A binder for this site on a Borreliaceae ribonucleoprotein had to grip a surface built largely from loops, where exposed hydrophobic side chains lay among charged and polar groups. Covering such a surface strips water from both kinds, and the polar groups need new partners in return. Nothing here was measured: structures and outcomes alike were computed predictions.

The target sequence: MLGDRYILVVYASKTGNIERFIAKTGLKDTFRIVTGSEIVNRPYVLLTYTISFGKVPSEVENFLKHNFKLMVGVAGSGNRNWGDSFCNAVNLIRNEYNVEEILKFELSGTSHDVESFVERIKNEALRVK

The starting design, an 86-residue helical minibinder: NPSASNWTPEEYIMFLMDKIGMVELYGEGRMSEEELFENLADNPELLDPLERGLEIALRKASDPARRRALRRVIELIEEVRRAKAQ

Backbone model:
């Protein structure tokens, strides 16, 4: 456990769901997008929410303009009440940047979602070595 | 009250839909009462519109398990209000 490596998780959160999810994971190597002008210098997995009507949040779009080359995967939180728009930001980002979808989960995630995400983040660290 | 919020209309809808989604997860046994309570407490400005919607949903629901879950969420909203009033 302590000797495991985890890839950097870069995240955005508006309603607190992703913040709560990140806290439940216990992951330490995390970085929050605030404006999108931030710069990262390491490979990372993006964890984003979807804005209403199935769109990528503006701060995430802005971040990716400058940081897309080091993104190795994308995950997202959504709300199933949006139907076909559920986690659509993940779909848009995956398709535009040709990166792997890591996980889609609802709201702040279940314990199963947390466990799945941590395993995927560990596996991604092995790949980038 | 949404007029007191910094949120855009899209953001307001998203926040409210989040609470509705949390209630649904609770009713499915996928969210604990404690997690729901804390989530509701994060946005006290949404308690009134959420409660109004839950009361409408309760009047329309026929399934006993769904009715029990809706009543419990309405009770949790009041518990959040009491906790905030201290």
């Amino acid at each position: 456990m302590l000797g495991d490596r985890y890839i950097l998780v870069v995240y955005a959160s508006k309603t607190g769901n992703i913040e709560r999810f990140i806290a439940k994971t216990g992951l330490k190597d995390t970085f929050r997008i605030v404006t999108g002008s931030e710069i990262v210098n390491r490979p990372y997995v993006l964890l984003t929410y979807t804005i209403s009507f199935g769109k990528v949040p503006s701060e995430v779009e802005n971040f990716l303009k400058h940081n897309f080359k080091l993104m190795v995967g994308v995950a997202g939180s959504g709300n199933r009440n949006w139907g076909d728009s559920f986690c659509n930001a993940v779909n848009l980002i995956r398709n535009e940047y040709n990166v792997e979808e890591i996980l889609k989960f609802e709201l702040s995630g279940t314990s199963h979602d947390v466990e799945s995400f941590v395993e995927r983040i560990k596996n991604e660290a092995l790949r980038v070595k | 009250n949404p007029s007191a919020s910094n949120w855009t209309p899209e953001e307001y809808i998203m926040f409210l839909m989040d609470k509705i989604g949390m209630v649904e997860l609770y009713g499915e046994g996928r969210m604990s009462e404690e997690e729901l309570f804390e989530n509701l407490a994060d946005n006290p400005e949404l308690l009134d519109p959420l409660e109004r919607g839950l009361e409408i949903a309760l009047r329309k629901a026929s399934d006993p398990a769904r009715r029990r879950a809706l009543r419990r969420v309405i009770e949790l909203i009041e518990e959040v209000r009491r906790a905030k009033a201290q």

Each mutant was made from, and compared with, the best design so far, called the parent.

Valine in place of Gly21, with arginine in place of Glu24, was likely a large setback. In the binder's first helix, Gly21 had grazed the target's Asn79, Asn81 and Leu107, and Glu24 had hydrogen-bonded to that same Asn81. The mutant could not be placed reliably on the target, leaving no contacts to interpret.

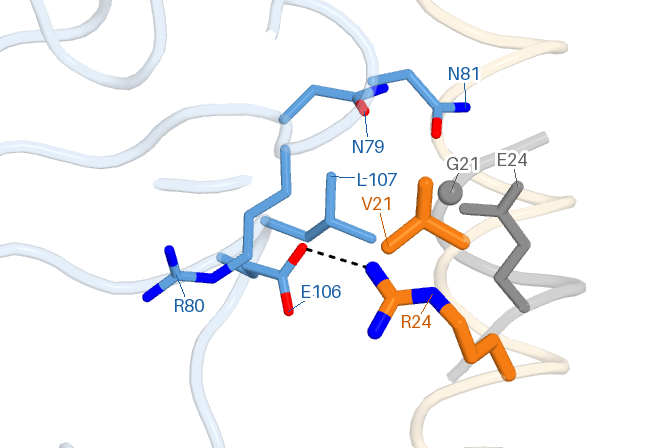
Valine in place of Gly21 and arginine in place of Glu24 near target Asn79, Asn81 and Leu107, with old side chains gray, new ones orange and target residues blue. These views use one predicted model apiece and draw its polar contacts as dashes; the text counts only contacts that most of the models share.

Alanine in place of Met22, with tyrosine in place of Gly53, probably made a better binder. The shorter side chain at 22 gave up most of its contact with target Leu107, while position 53, in the third helix, had no lasting contact before or after. Hydrogen bonds to target Thr15 and Ser108 also disappeared, so the contacts did not explain the gain. This mutant became the parent.

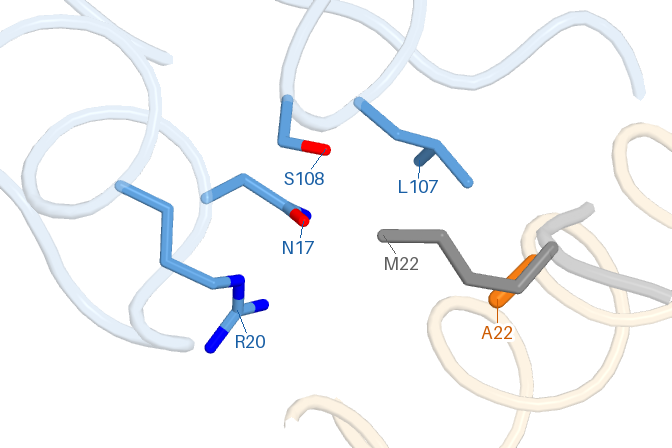
Alanine in place of Met22, with target Leu107 and Ser108.

The short version for arginine in place of Gly21 and glutamine in place of Asn39: likely much better binding. Arg21 lay against target Asn79 and Leu107 and formed a salt bridge with target Glu106, a plausible fit for a long hydrocarbon stem with a charged tip. In the second helix, Gln39 turned a glancing contact with target Asn17 into a hydrogen bond. Either could have driven the gain, and both were carried forward.

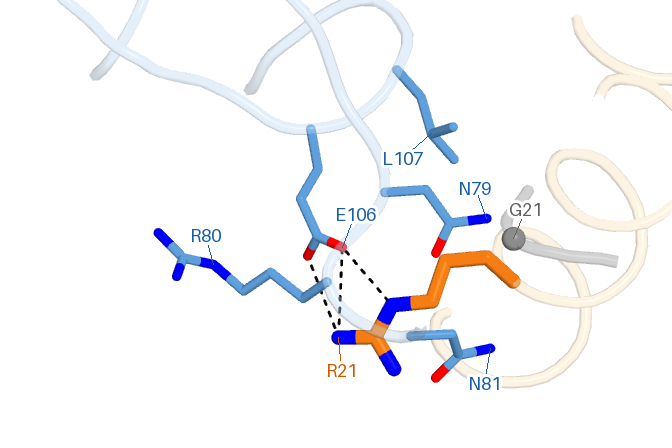
Arginine in place of Gly21, with target Asn79, Glu106 and Leu107.

Our model suggested that alanine in place of both Gly27 and Glu38 did not affect recognition of the target. Position 27 stayed out of contact. Ala38 still rested against target Arg20 but lost the salt bridge, which was perhaps worth little because water competes for exposed charges. The parent was retained.

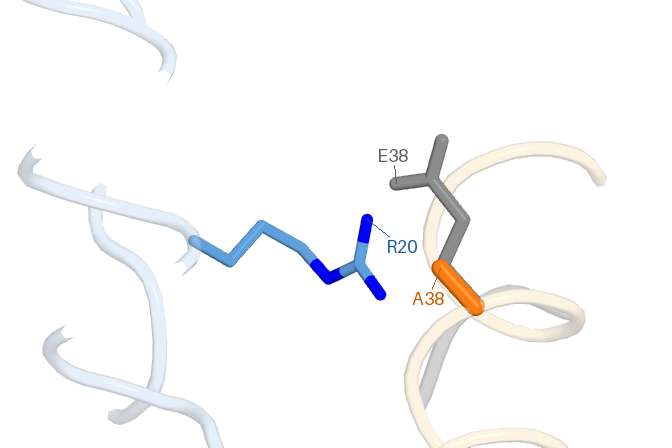
Alanine in place of Glu38, with target Arg20.

Leucine in place of Asp18, with tyrosine in place of Asp42, was predicted to render the binder less potent. Leu18 exchanged a hydrogen bond to target Asn79 for packing, and Tyr42 left a salt bridge with target Arg20 to lie on target Thr15 and Gly16. The added packing apparently did not repay the lost polar pairing.

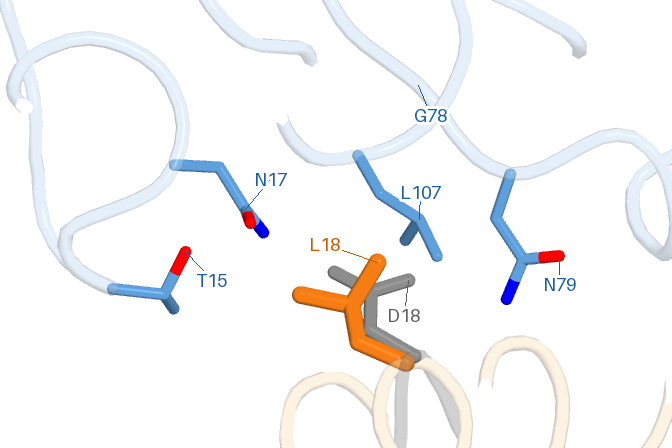
Leucine in place of Asp18, with target Thr15, Asn79 and Leu107.

With glutamate in place of Ala22 and phenylalanine in place of Arg30, predicted affinity fell sharply. Glu22 pressed a charge against the target's hydrophobic Leu107, and loop position 30 lost its salt bridge to target Glu106. Either could have been costly, and the whole binder shifted on the target.

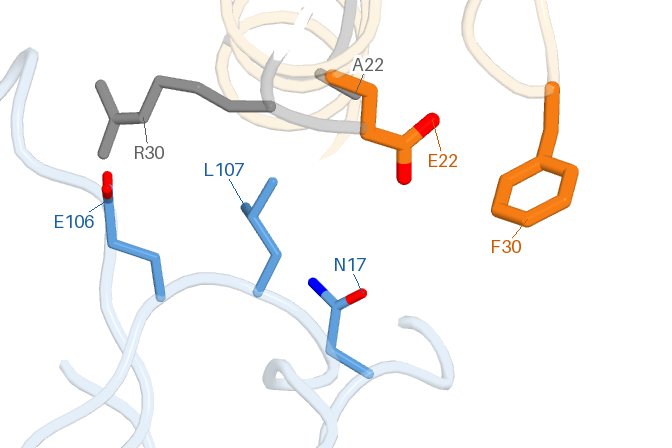
Glutamate in place of Ala22 and phenylalanine in place of Arg30, with target Glu106 and Leu107.

Isoleucine in place of Met14, with glutamate in place of Asp42, was likely a setback. In the first helix, Ile14 touched target Ile51 and Trp82 as methionine had. Glu42 kept the salt bridge to target Arg20 and added packing there and on target Gly16. With the old partners preserved, the contacts offered no clear cause.

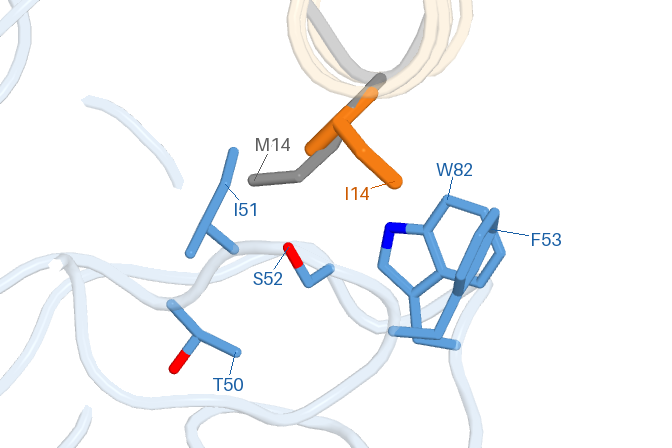
Isoleucine in place of Met14, with target Ile51 and Trp82.

Arginine in place of Glu10, leucine in place of both Ala22 and Glu24, and tyrosine in place of Asn43 probably made a far worse binder. Arg10, in the first helix, approached the like charge of target Lys55, and Leu22 settled against target Leu107. Leu24 lost the hydrogen bond to target Asn81, while loop residue 43 moved its hydrogen bond from the backbone of target Thr15 to that of target Lys14. This mutant alone could not apportion the blame.

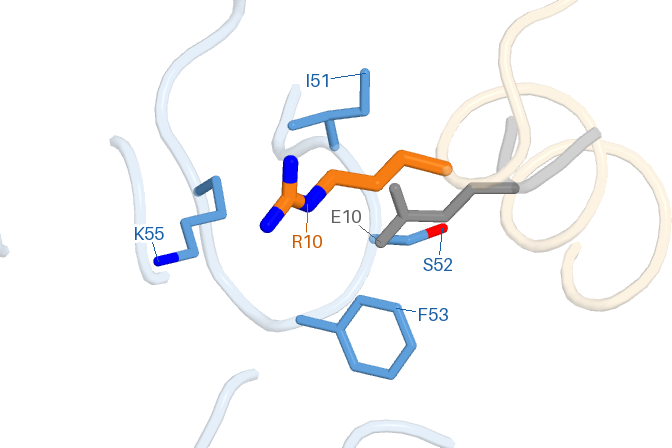
Arginine in place of Glu10, with target Ser52, Phe53 and Lys55.

The short version for just arginine in place of Glu10 and leucine in place of Ala22: likely no change in binding. Arg10 lay on target Ser52 and Phe53 as glutamate had, and Leu22 again met target Leu107. The previous loss therefore seemed to require the mutation at 24, at 43, or both. The parent stayed.

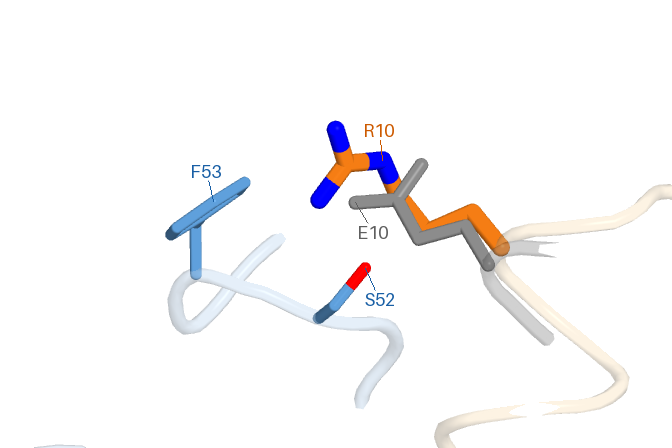
Arginine in place of Glu10, with target Ser52 and Phe53.

Our model suggested that aspartate in place of Glu11, leucine in place of Asp18, serine in place of Arg21 and glutamine in place of Asp42 greatly hindered recognition. The original residues had supplied salt bridges to the target's Lys14, Glu106 and Arg20 and a hydrogen bond to its Asn79. No trustworthy bound arrangement emerged, perhaps because so much polar pairing was disturbed at once.

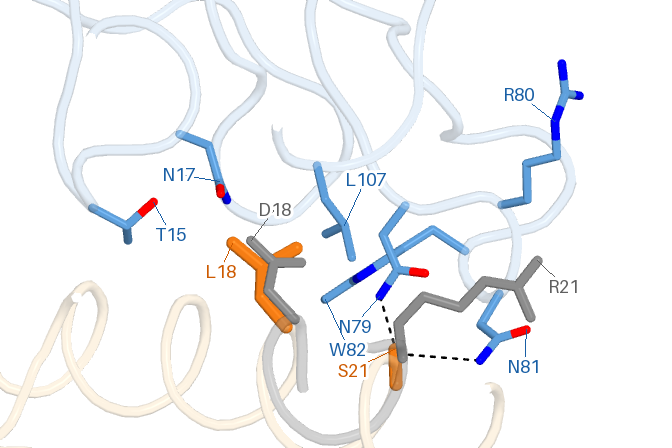
Serine in place of Arg21 and leucine in place of Asp18, with target Asn79 and Leu107.

Lysine in place of Arg21, tyrosine in place of Glu24, tryptophan in place of Glu38 and serine in place of Asn43 were predicted to render the binder far less potent. Lys21 kept arginine's partners, and Trp38 touched target Arg20 without a salt bridge. Tyr24 and Ser43 lost the hydrogen bonds to target Asn81 and Thr15, respectively, again casting suspicion on those positions.

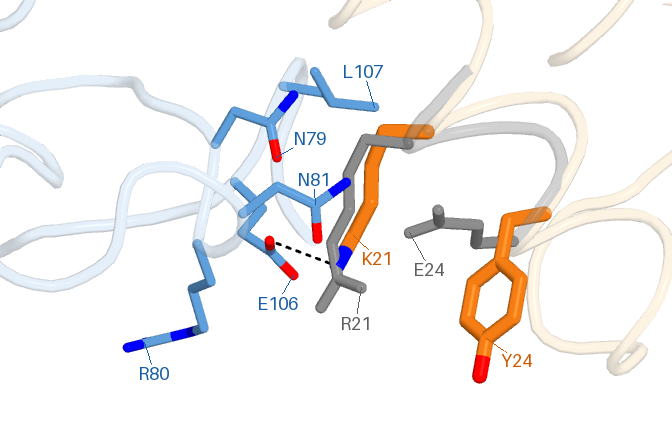
Lysine in place of Arg21 and tyrosine in place of Glu24, with target Asn81 and Glu106.

With methionine in place of Ala22 and glutamate in place of Asp42, computed affinity fell. Met22 only brushed target Leu107, as alanine had, and Glu42 still paired with target Arg20. Elsewhere, binder Trp7 and Glu10 slipped off target Thr15 and Phe53. Both mutants carrying Glu42 had fared worse, hinting that length mattered there as well as charge.

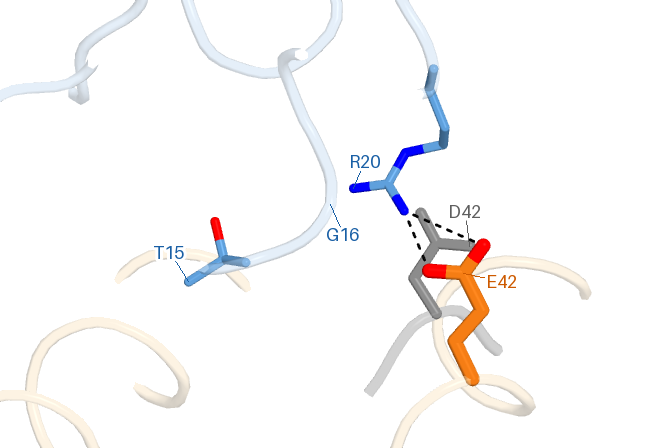
Glutamate in place of Asp42, with target Thr15, Gly16 and Arg20.

Asparagine in place of Met14, with tyrosine in place of Asn43, was likely a setback. Asn14 stayed on target Ile51, left target Trp82 and hydrogen-bonded to the backbone of target Ser52. Tyr43 again bonded to the target backbone at Lys14 instead of Thr15, possibly a poorer arrangement, though neither mutation was isolated.

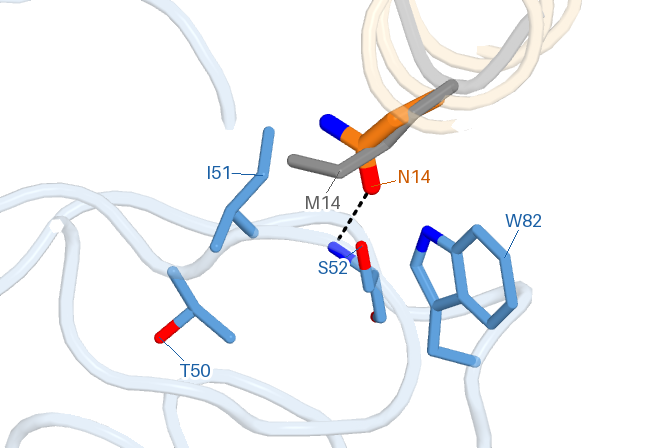
Asparagine in place of Met14, with target Ile51, Ser52 and Trp82.

Serine in place of Arg21, with lysine in place of Leu25, probably made a much worse binder. Ser21 hydrogen-bonded to target Asn79 but lost arginine's packing and salt bridge. One helical turn along, Lys25 paired with target Glu106 and leaned on target Leu107, which leucine had only skimmed. Supplying the charge from there seemed no substitute for Arg21.

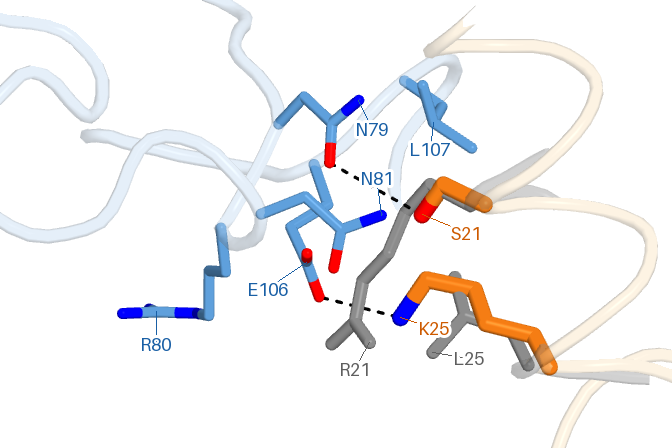
Serine in place of Arg21 and lysine in place of Leu25, with target Asn79, Glu106 and Leu107.

The short version for methionine in place of Arg21 and proline in place of Asp42: likely far worse binding. Met21 preserved the packing against target Asn79 and Leu107 but offered target Glu106 no charge. Pro42 lost the salt bridge to target Arg20 and may also have strained the second helix.

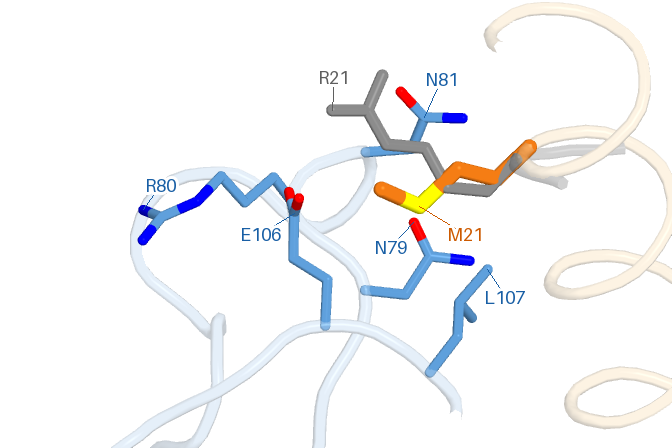
Methionine in place of Arg21, with target Asn79, Glu106 and Leu107.

Our model suggested that phenylalanine in place of Tyr12, serine in place of Met14, glutamine in place of Glu24 and aspartate in place of Glu33 enhanced recognition. Ser14 traded packing on target Ile51 and Trp82 for a hydrogen bond to the backbone of target Ser52, and Gln24 kept the bond to target Asn81. Positions 12 and 33 made no lasting target contact. Asn14 had reached the same backbone in a losing mutant, so that bond was no guarantee of a gain. All four mutations entered the parent, with credit unresolved.

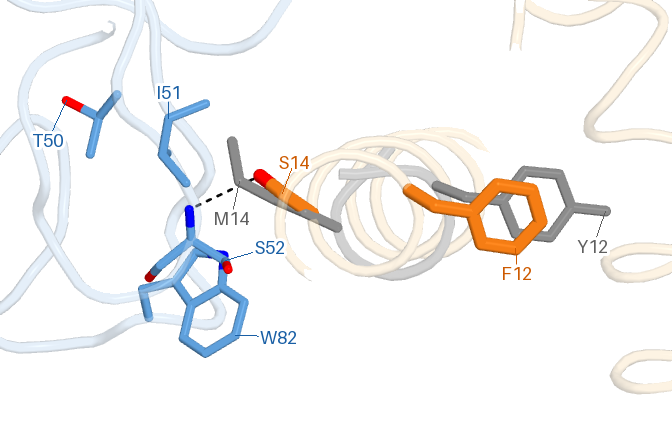
Serine in place of Met14 and phenylalanine in place of Tyr12, with target Ile51, Ser52 and Trp82.

Valine in place of Met17, with aspartate in place of Asn43, was predicted to render the binder less potent. Val17 kept the backbone hydrogen bond to target Asn79 and the contact with target Trp82, although valine generally suits a helix less well. Asp43 shifted its hydrogen bond along the target backbone from Thr15 to Gly16. Either change might have been responsible.

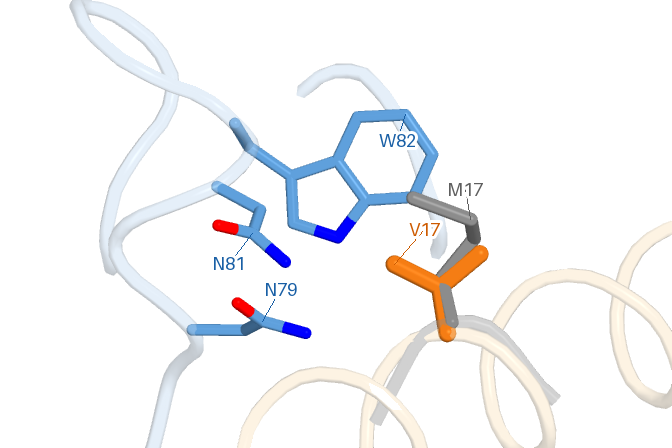
Valine in place of Met17, with target Asn79 and Trp82.

With alanine in place of Glu38 and leucine in place of Lys84, predicted affinity held steady. Position 84, in the fourth helix, did not engage the target, and Ala38 hardly reached target Arg20. That salt bridge again looked dispensable, and the parent was kept.

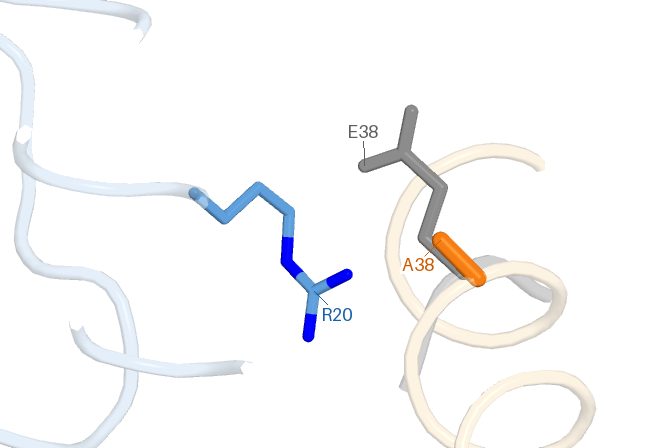
Alanine in place of Glu38, with target Arg20.

The best design carried Phe12, Ser14, Arg21, Ala22, Gln24, Asp33, Gln39 and Tyr53. It was predicted to bind far better than the start, with a confidently modelled interface.

Its sequence: NPSASNWTPEEFISFLMDKIRAVQLYGEGRMSDEELFEQLADNPELLDPLERYLEIALRKASDPARRRALRRVIELIEEVRRAKAQ

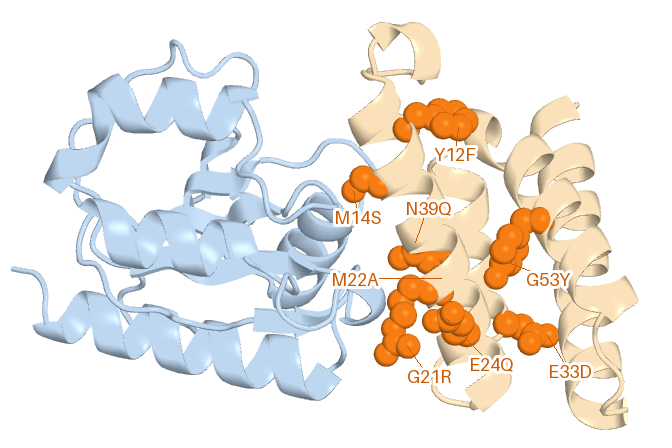
The final complex, with the target pale blue, the binder pale orange and side chains that differ from the start as orange spheres.

Because mutations came in groups, each position's needs remained an inference. The predictions favored arginine at binder position 21, spanning target Asn79, Leu107 and Glu106, together with glutamine at 39 for target Asn17. They also favored aspartate at 18 and 42 for target Asn79 and Arg20, glutamine or glutamate at 24 for target Asn81, and asparagine at 43 and perhaps serine at 14 for the target backbone at Thr15 and Ser52. Binder Phe15 and Met17 provided hydrophobic cover for target Tyr49, Ile51 and Trp82, while binder Glu11 paired with target Lys14. Binder positions 10 and 38 appeared more forgiving. The predictions argued against replacing Arg21, Asp42 or Asn43, even with close chemical relatives, and against trading the polar contacts at 18 and 24 for hydrophobic bulk.